A tyrosine on an exposed strand sits at the centre of this site, between a helix and a short loop. The target is a putative DsbA family dithiol-disulfide isomerase from Actinomycetota, and the binder is a nanobody.

Target sequence: MKIEIWSDIACPWCYIGLSRFQQALDGFEHRDQVTVQLRSFQLDPTLPESYEGSEAEYLASSKGLDLGRASAMISQVAAVGAADGLPFDFDALSVANSRRAHRLLHLAQRQDPSGATTWALKKALFTAHFAEGRSIWDESVLRDLAASVGLTELGDLDSDQVDAEVEADIVQAGRLGIHAVPTFVFADKYGVSGAQPVEAFAEAIEQVWHELNPTPLITLATGSDNPSCGIDGC

Starting nanobody: QVQLVETGGGLVQPGGSLRLSCTASGFILIPIEMTWYRQAPGKQRELVAVISLLSGETNYTDSVRGRFTISRDNTKNMVYLQMNSLKPEDTAVYYCNVRDSNSWGQGTQVTVSS

Predicted starting complex, target first:
């Protein structure tokens, strides 16, 4: 069963949502037959390499909100994260363009087609960005995170060829009408939007799996099933 | 399990209108694509209209283009088929389905008759 996830490292609901999805998938009986593919998306492709200002100031400016409202939104998301055991440090957070981090994820996918390394790198990127105040544009940060998940020989992070792969994912999101992240696409048939509860993700995984792998019909006319009667007795 | 339920059929005079509804019952799964089909007595099931539930892009078979409109309500997880200027040849059982599904609902009967 294939599950594609459009997400952005800059998105706090992606950090929460992918953690919840992972918990649901880890509890799934047939998880070894599920392929997860991370797809790139950028909430703000126009961000500079480094933004001068806090996350709250950025949100206020970009969404046309006052700073108090932006700060309240940040506090709410951090509270949800804390309840899930996911740390946020929005005071230390460095606002930066996520494009180079997405290119790194594509390089990871090329080196390990199973997607296990890419998934581990995505988690490391979220932690570095949301919890550790590290810049997701900074090349030394990105190479350190790659090394921490066992990636070697990354090549050029700014390669036009790798950037085209990032762009292709974003174009595909547009064709599918994906305007918000995280978005989960199951088996090219069903979408799930947002950071759903773990139990909701678990139920969605089971429901699509069952549709793709139906239980064979039991033939009641066979004499091999004997819950009710033997040949001479009922 | 995801169940597809068609409603809104009925008897209508030529030139009349009906609105059909399709609901995917019961969960957070949103079909990427919903398709309306119809089957007249003694004929094969034919495609009528398609909507992408993520993008809202639509397409129609030529015989209904300009008369029928497929639409969605994301807040209710519902897809509609607005049928205007109905003709006797539109008489059929109408079905909605998802991409590559082998499972069909009961459908809803549309009868266009004087």
């Amino acid at each position: 069963m294939k599950i594609e996830i459009w997400s952005d490292i800059a998105c706090p609901w992606c950090y929460i949502g992918l953690s919840r999805f992972q918990q649901a998938l880890d509890g799934f009986e047939h998880r070894d037959q599920v392929t997860v593919q991370l797809r790139s998306f950028q909430l703000d492709p126009t961000l500079p390499e480094s933004y001068e200002g806090s996350e709250a100031e950025y949100l206020a400016s970009s969404k046309g909100l006052d700073l108090g409202r932006a700060s309240a939104m940040i506090s709410q998301v951090a509270a949800v994260g804390a309840a899930d055991g996911l740390p946020f440090d929005f005071d230390a957070l460095s606002v930066a363009n996520s494009r180079r981090a997405h290119r790194l994820l594509h390089l990871a996918q090329r080196q390990d087609p199973s997607g296990a390394t890419t998934w581990a790198l995505k988690k490391a990127l979220f932690t570095a960005h949301f919890a550790e105040g590290r810049s997701i544009w900074d090349e030394s940060v990105l190479r350190d995170l790659a090394a921490s998940v066992g990636l070697t020989e990354l090549g050029d992070l700014d390669s036009d060829q790798v950037d085209a792969e990032v762009e292709a994912d974003i174009v595909q999101a547009g064709r599918l009408g994906i305007h918000a992240v995280p978005t989960f696409v199951f088996a090219d048939k069903y979408g799930v939007s947002g950071a759903q509860p773990v139990e909701a993700f678990a139920e969605a995984i089971e429901q699509v799996w069952h549709e793709l792998n139906p239980t064979p019909l039991i033939t009641l006319a066979t004499g091999s099933d004997n819950p009710s009667c033997g040949i001479d007795g009922c | 399990q995801v169940q597809l339920v068609e409603t809104g059929g009925g008897l209508v005079q030529p030139g009349g209108s009906l609105r059909l509804s399709c609901t995917a019952s019961g969960f957070i799964l949103i079909p990427i694509e919903m398709t309306w089909y119809r089957q007249a007595p003694g004929k094969q099931r034919e495609l009528v209209a398609v909507i992408s539930l993520l993008s809202g892009e639509t397409n129609y078979t030529d015989s209904v283009r300009g008369r029928f409109t497929i639409s969605r309500d994301n807040t209710k997880n519902m897809v509609y088929l607005q049928m205007n200027s109905l003709k006797p040849e539109d008489t059929a059982v109408y079905y909605c389905n998802v991409r590559d599904s082998n499972s069909w609902g009961q459908g809803t009967q549309v009868t266009v008759s004087s």

Numbering runs sequentially along each chain, without an antibody scheme. Residues numbered 175 and above, including that tyrosine, Y190, are the target's; lower numbers here are the binder's. All structures and binding effects are computed estimates that await experimental testing. Each variant is built on and compared with the template, the best design so far.

## Variant 1

Problem: In CDR1, I28 nestles against V192, Q196, A200 and A204; in CDR2, L54 meets L176 and G177. After I28L+L54I, how well does the nanobody bind?

Solution: Probably far less well, and no reliable complex emerges. Both mutations preserve size and hydrophobicity, suggesting that branching matters at one position or both.

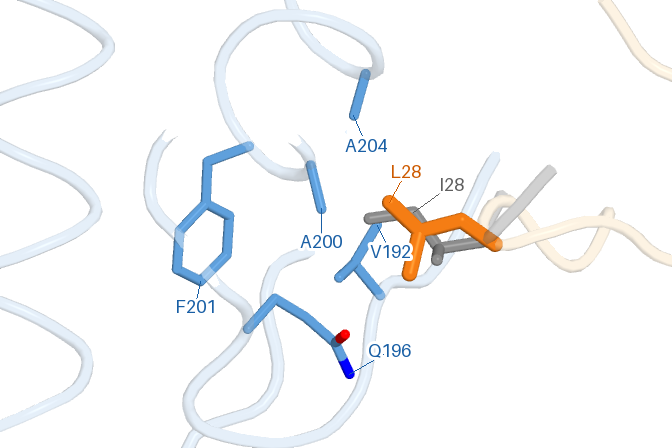
I28L beside V192, A200 and A204, with the old side chain gray, the new one orange and target residues blue. Only one of the repeated predictions is pictured each time, with dashes for its possible hydrogen bonds; some don't hold up in repeat predictions, and the text doesn't count them.

## Variant 2

Problem: I28 occupies the patch around V192, I30 hydrogen-bonds to G191 backbone to backbone, and R99 in CDR3 grazes D188 and K189. What is the net effect of I28T+I30K+R99K?

Solution: A predicted loss in binding, with the pose uncertain. Small, polar threonine may cover the hydrophobic patch poorly, though any of the mutations could contribute.

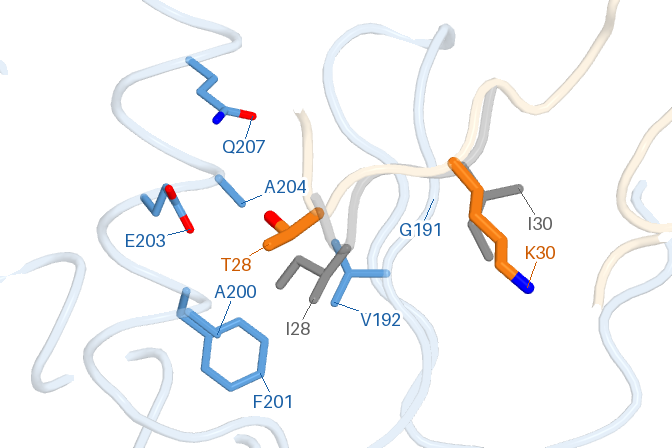
I28T+I30K near G191, V192 and A204.

## Variant 3

Problem: P31 rests against Y190, and S101 brushes K189. Does P31R+S101G hurt binding?

Solution: Yes, predicted binding suffers badly, and the nanobody has no dependable placement. Losing proline may loosen CDR1 beside its backbone hydrogen bonds.

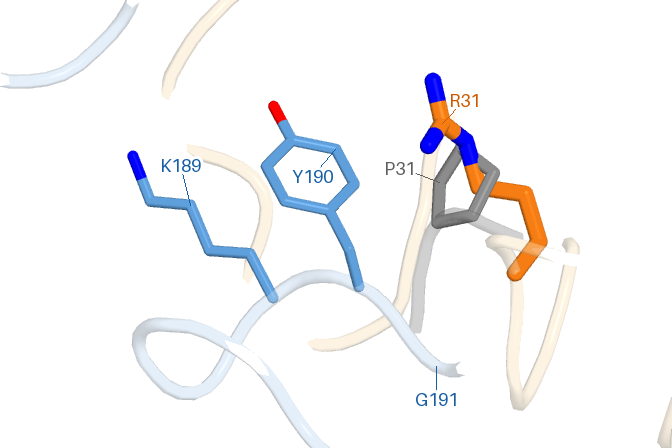
P31R beside K189, Y190 and G191.

## Variant 4

Problem: L29 lies between Y190 and helix residues A204, Q207 and V208, while V98 just reaches Y190. How does L29H+V98Y affect the bound state?

Solution: The modelled complex is greatly destabilised, its geometry unresolved. Polar histidine may suit this greasy groove poorly, or the added tyrosine may crowd Y190.

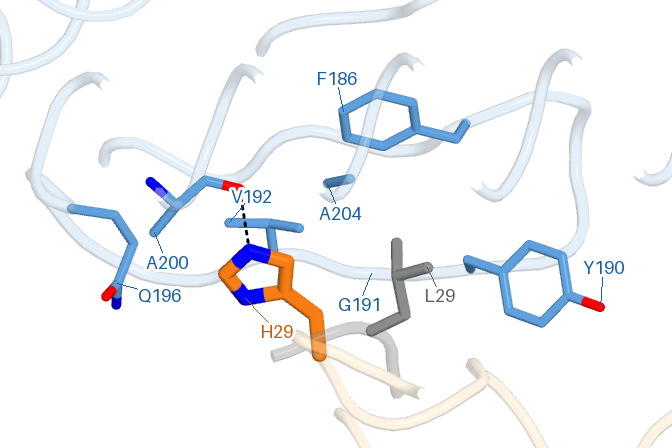
L29H among Y190, V192 and A204.

## Variant 5

Problem: I28 covers the V192 patch, L54 contacts L176 and G177, and D100 skims K189. How well does I28E+L54A+D100Q bind?

Solution: Probably much less well, with no trustworthy pose. Burying a charge at 28 is a plausible cost, as is shortening the side chain at 54.

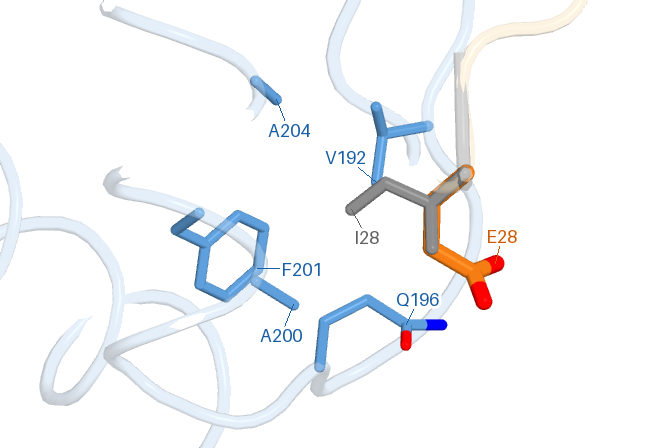
I28E facing V192, A200 and A204.

## Variant 6

Problem: P31 leans on Y190, and R99 lightly touches D188 and K189. What net change does P31A+R99A bring?

Solution: Binding is expected to weaken, and the arrangement is uncertain. As with arginine at 31, losing proline's rigid ring may matter, but neither variant isolates that change.

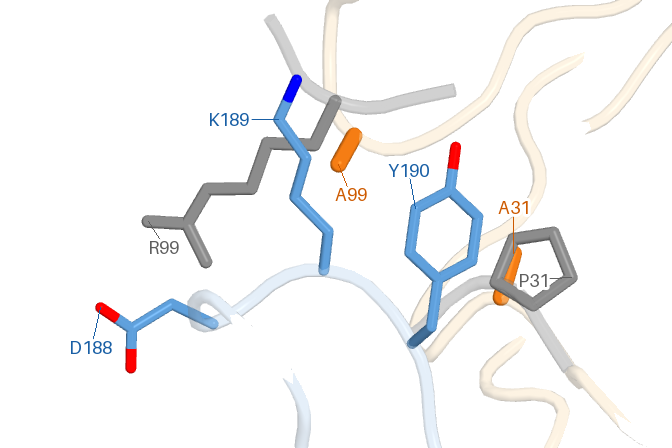
P31A+R99A near D188, K189 and Y190.

## Variant 7

Problem: I32 contacts V185, K189 and Y190 and pairs with the K189 backbone; M34 has no lasting target contact. Does I32L+M34V hurt binding?

Solution: No, it is predicted to help, and this becomes the template. L32 keeps those interactions and also reaches D188. Leucine may fit the strand better, or V34 may help indirectly by shaping the loop.

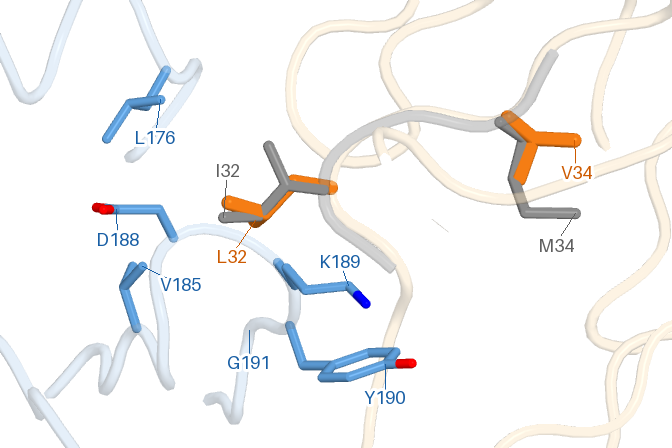
I32L+M34V with V185, D188, K189 and Y190.

## Variant 8

Problem: L53 and S101 make no consistent target contact in this template, and S55 grazes L176 and G177. What does L53R+S55G+S101D do to the bound state?

Solution: It is predicted to be stabilised, and all three mutations carry forward. R53 lies against R175 and L176, G55 loses touch, D101 brushes K189, and V98 now meets K189 too. Attraction between aspartate and lysine may contribute, as may glycine's flexibility.

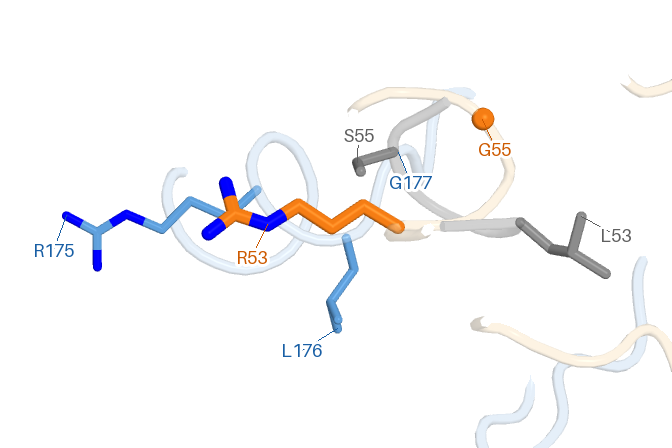
L53R+S55G near R175, L176 and G177, with the old binder laid onto the new pose.

## Variant 9

Problem: I30 bonds to the G191 backbone, P31 meets Y190, and L32 pairs with K189 while touching D188 and Y190. After I30K+P31R+L32I, how well does the nanobody bind?

Solution: Probably far less well, and no convincing complex appears. Two added positive charges near K189, together with the loss of proline, could disrupt the strand pairing.

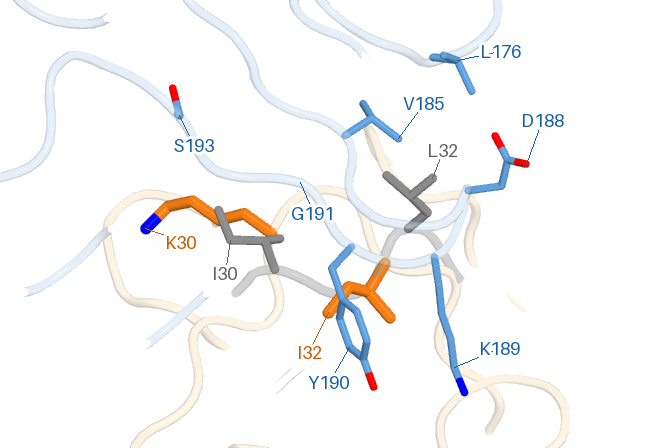
I30K+L32I along K189, Y190 and G191, with the variant laid onto the template's pose.

## Variant 10

Problem: R53 contacts R175 and L176, while D100 just reaches K189. What is the net effect of R53G+D100G?

Solution: A computed gain in binding, giving a new template. G53 only grazes L176, and G100 has no stable contact. Packing also fades between F27 and Q207, L32 and D188, and V98 and Y190, so contacts do not explain the gain. Relief of loop strain or of repulsion from R175 is possible.

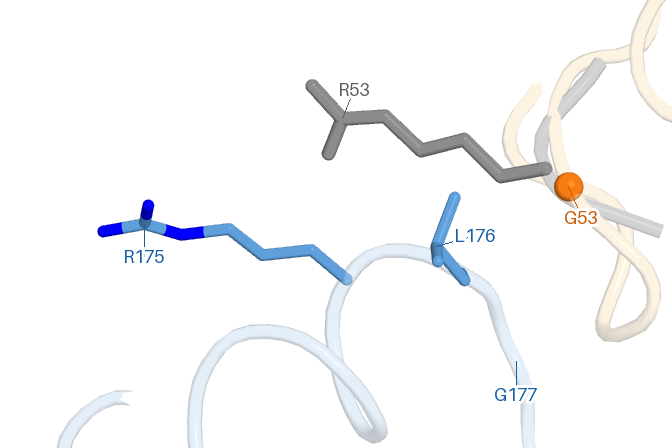
R53G beside R175, L176 and G177.

## Variant 11

Problem: I28 sits on the V192 patch, and L29 fills the groove between Y190 and the helix. Does I28L+L29S hurt binding?

Solution: Yes, predicted binding suffers severely. L28 merely skims A200 and Q207, and S29 retains only Y190. G26 gains a backbone hydrogen bond to Q207, and F27 settles against Y190 and Q207, but these apparently cannot replace the lost hydrophobic packing.

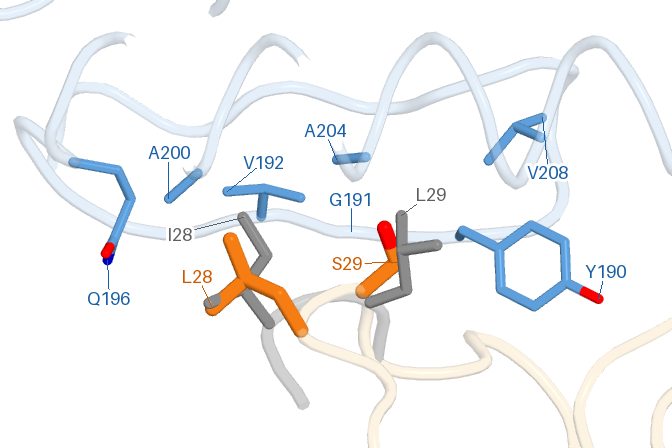
I28L+L29S near Y190, V192, A204 and V208.

## Variant 12

Problem: L32 lies against K189 and Y190 and bonds to the K189 backbone; L54 now bonds to the L176 backbone. How does L32W+L54S affect the bound state?

Solution: The modelled complex is strongly destabilised, without a reliable pose. Tryptophan may be too bulky beside the strand, and serine may shield the L176 hydrogen bond less well.

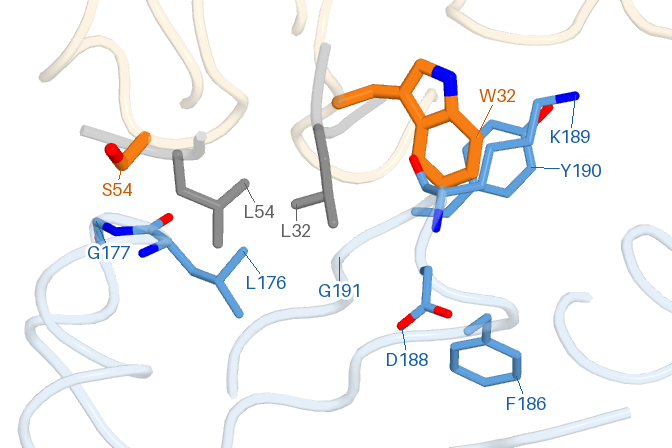
L32W+L54S near L176, K189 and Y190, overlaid on the template's pose.

## Variant 13

Problem: P31 and L32 both touch Y190, and the backbones of L32 and L54 pair with K189 and L176, respectively. How well does P31L+L32I+L54D bind?

Solution: Probably much less well, and its placement is unclear. Losing proline, restoring isoleucine and putting a charge beside L176 could each contribute.

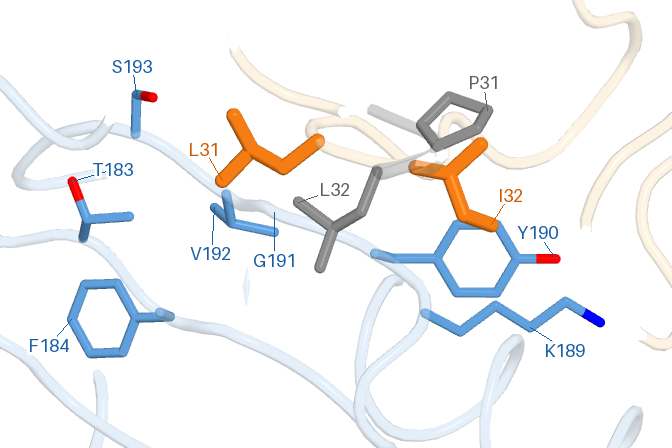
P31L+L32I beside K189, Y190 and G191, overlaid on the template's pose.

## Variant 14

Problem: F27 brushes E203 and Q207, and I30 pairs with the G191 backbone. What net change follows F27W+I30A?

Solution: A large predicted loss in binding, with no dependable structure. Alanine can still form backbone bonds but favors strands less than isoleucine does; alternatively, tryptophan may crowd the helix.

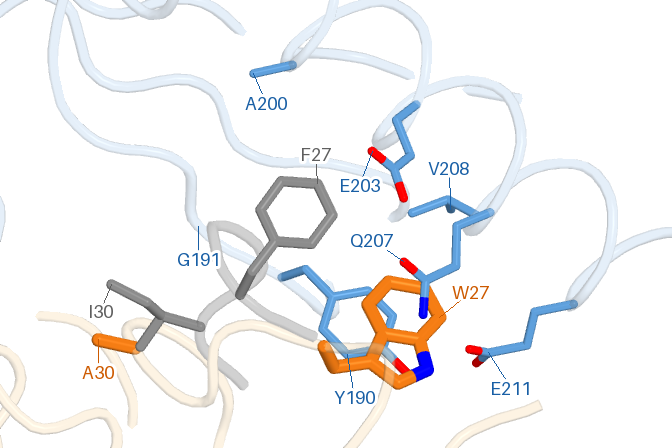
F27W+I30A near G191, E203 and Q207, overlaid on the template's pose.

## Variant 15

Problem: L54 bonds to the L176 backbone, and G55 lightly touches L176 and G177. Does L54I+G55K hurt binding?

Solution: Yes, computed binding falls sharply. I54 keeps the hydrogen bond and K55 rests on G177, so the contacts offer no clear explanation. The loop may tolerate branching near the backbone, or a long charged neighbour, poorly.

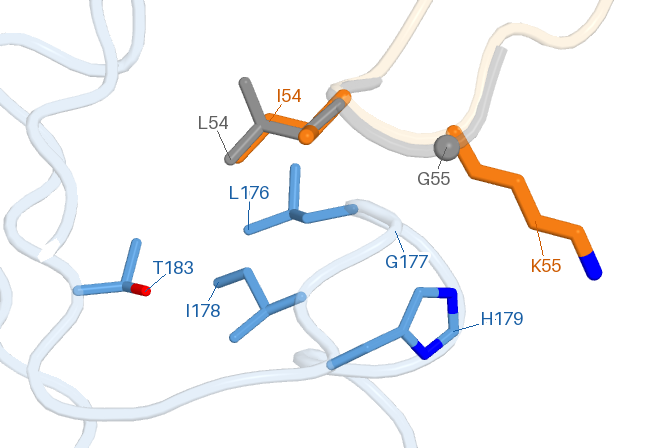
L54I+G55K near L176, G177 and I178.

## The resulting design

Variant 10 is the best overall and is predicted to bind far better than the starting nanobody. It carries I32L+M34V+L53G+S55G+D100G+S101D.

Final sequence: QVQLVETGGGLVQPGGSLRLSCTASGFILIPLEVTWYRQAPGKQRELVAVISGLGGETNYTDSVRGRFTISRDNTKNMVYLQMNSLKPEDTAVYYCNVRGDNSWGQGTQVTVSS

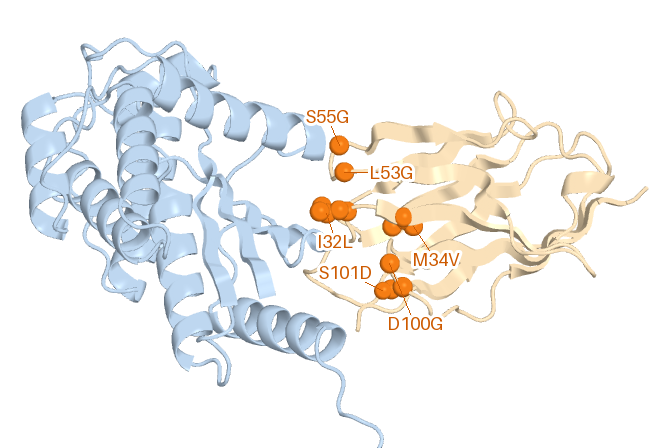
The whole final complex, with the target pale blue, the binder pale orange and side chains that differ from the start as orange spheres.

## What this target wants

The predictions favor an interface carried by CDR1. Hydrophobic I28 and L29 fill the space between the target's strand and helix, P31 rests on Y190, and the backbones of I30 and L32 pair with G191 and K189. Leucine at 32 is favored together with valine at 34.

Around this core, L54 bonds to the L176 backbone, and the preferred design has glycines at 53, 55 and 100. V98 contacts K189, and D101 forms a salt bridge with it, although D101 also lies near the like-charged E211. Framework residues Q1 and V2 touch E211 and Y190, respectively.

The predictions disfavor variants that make 28 or 29 polar, replace I30 or P31, put a bulky aromatic at 27, 32 or 98, or replace L54. Even variants swapping leucine and isoleucine at 28 or 54 fare poorly. Because every mutation comes with others, these preferences remain inferences about the individual positions.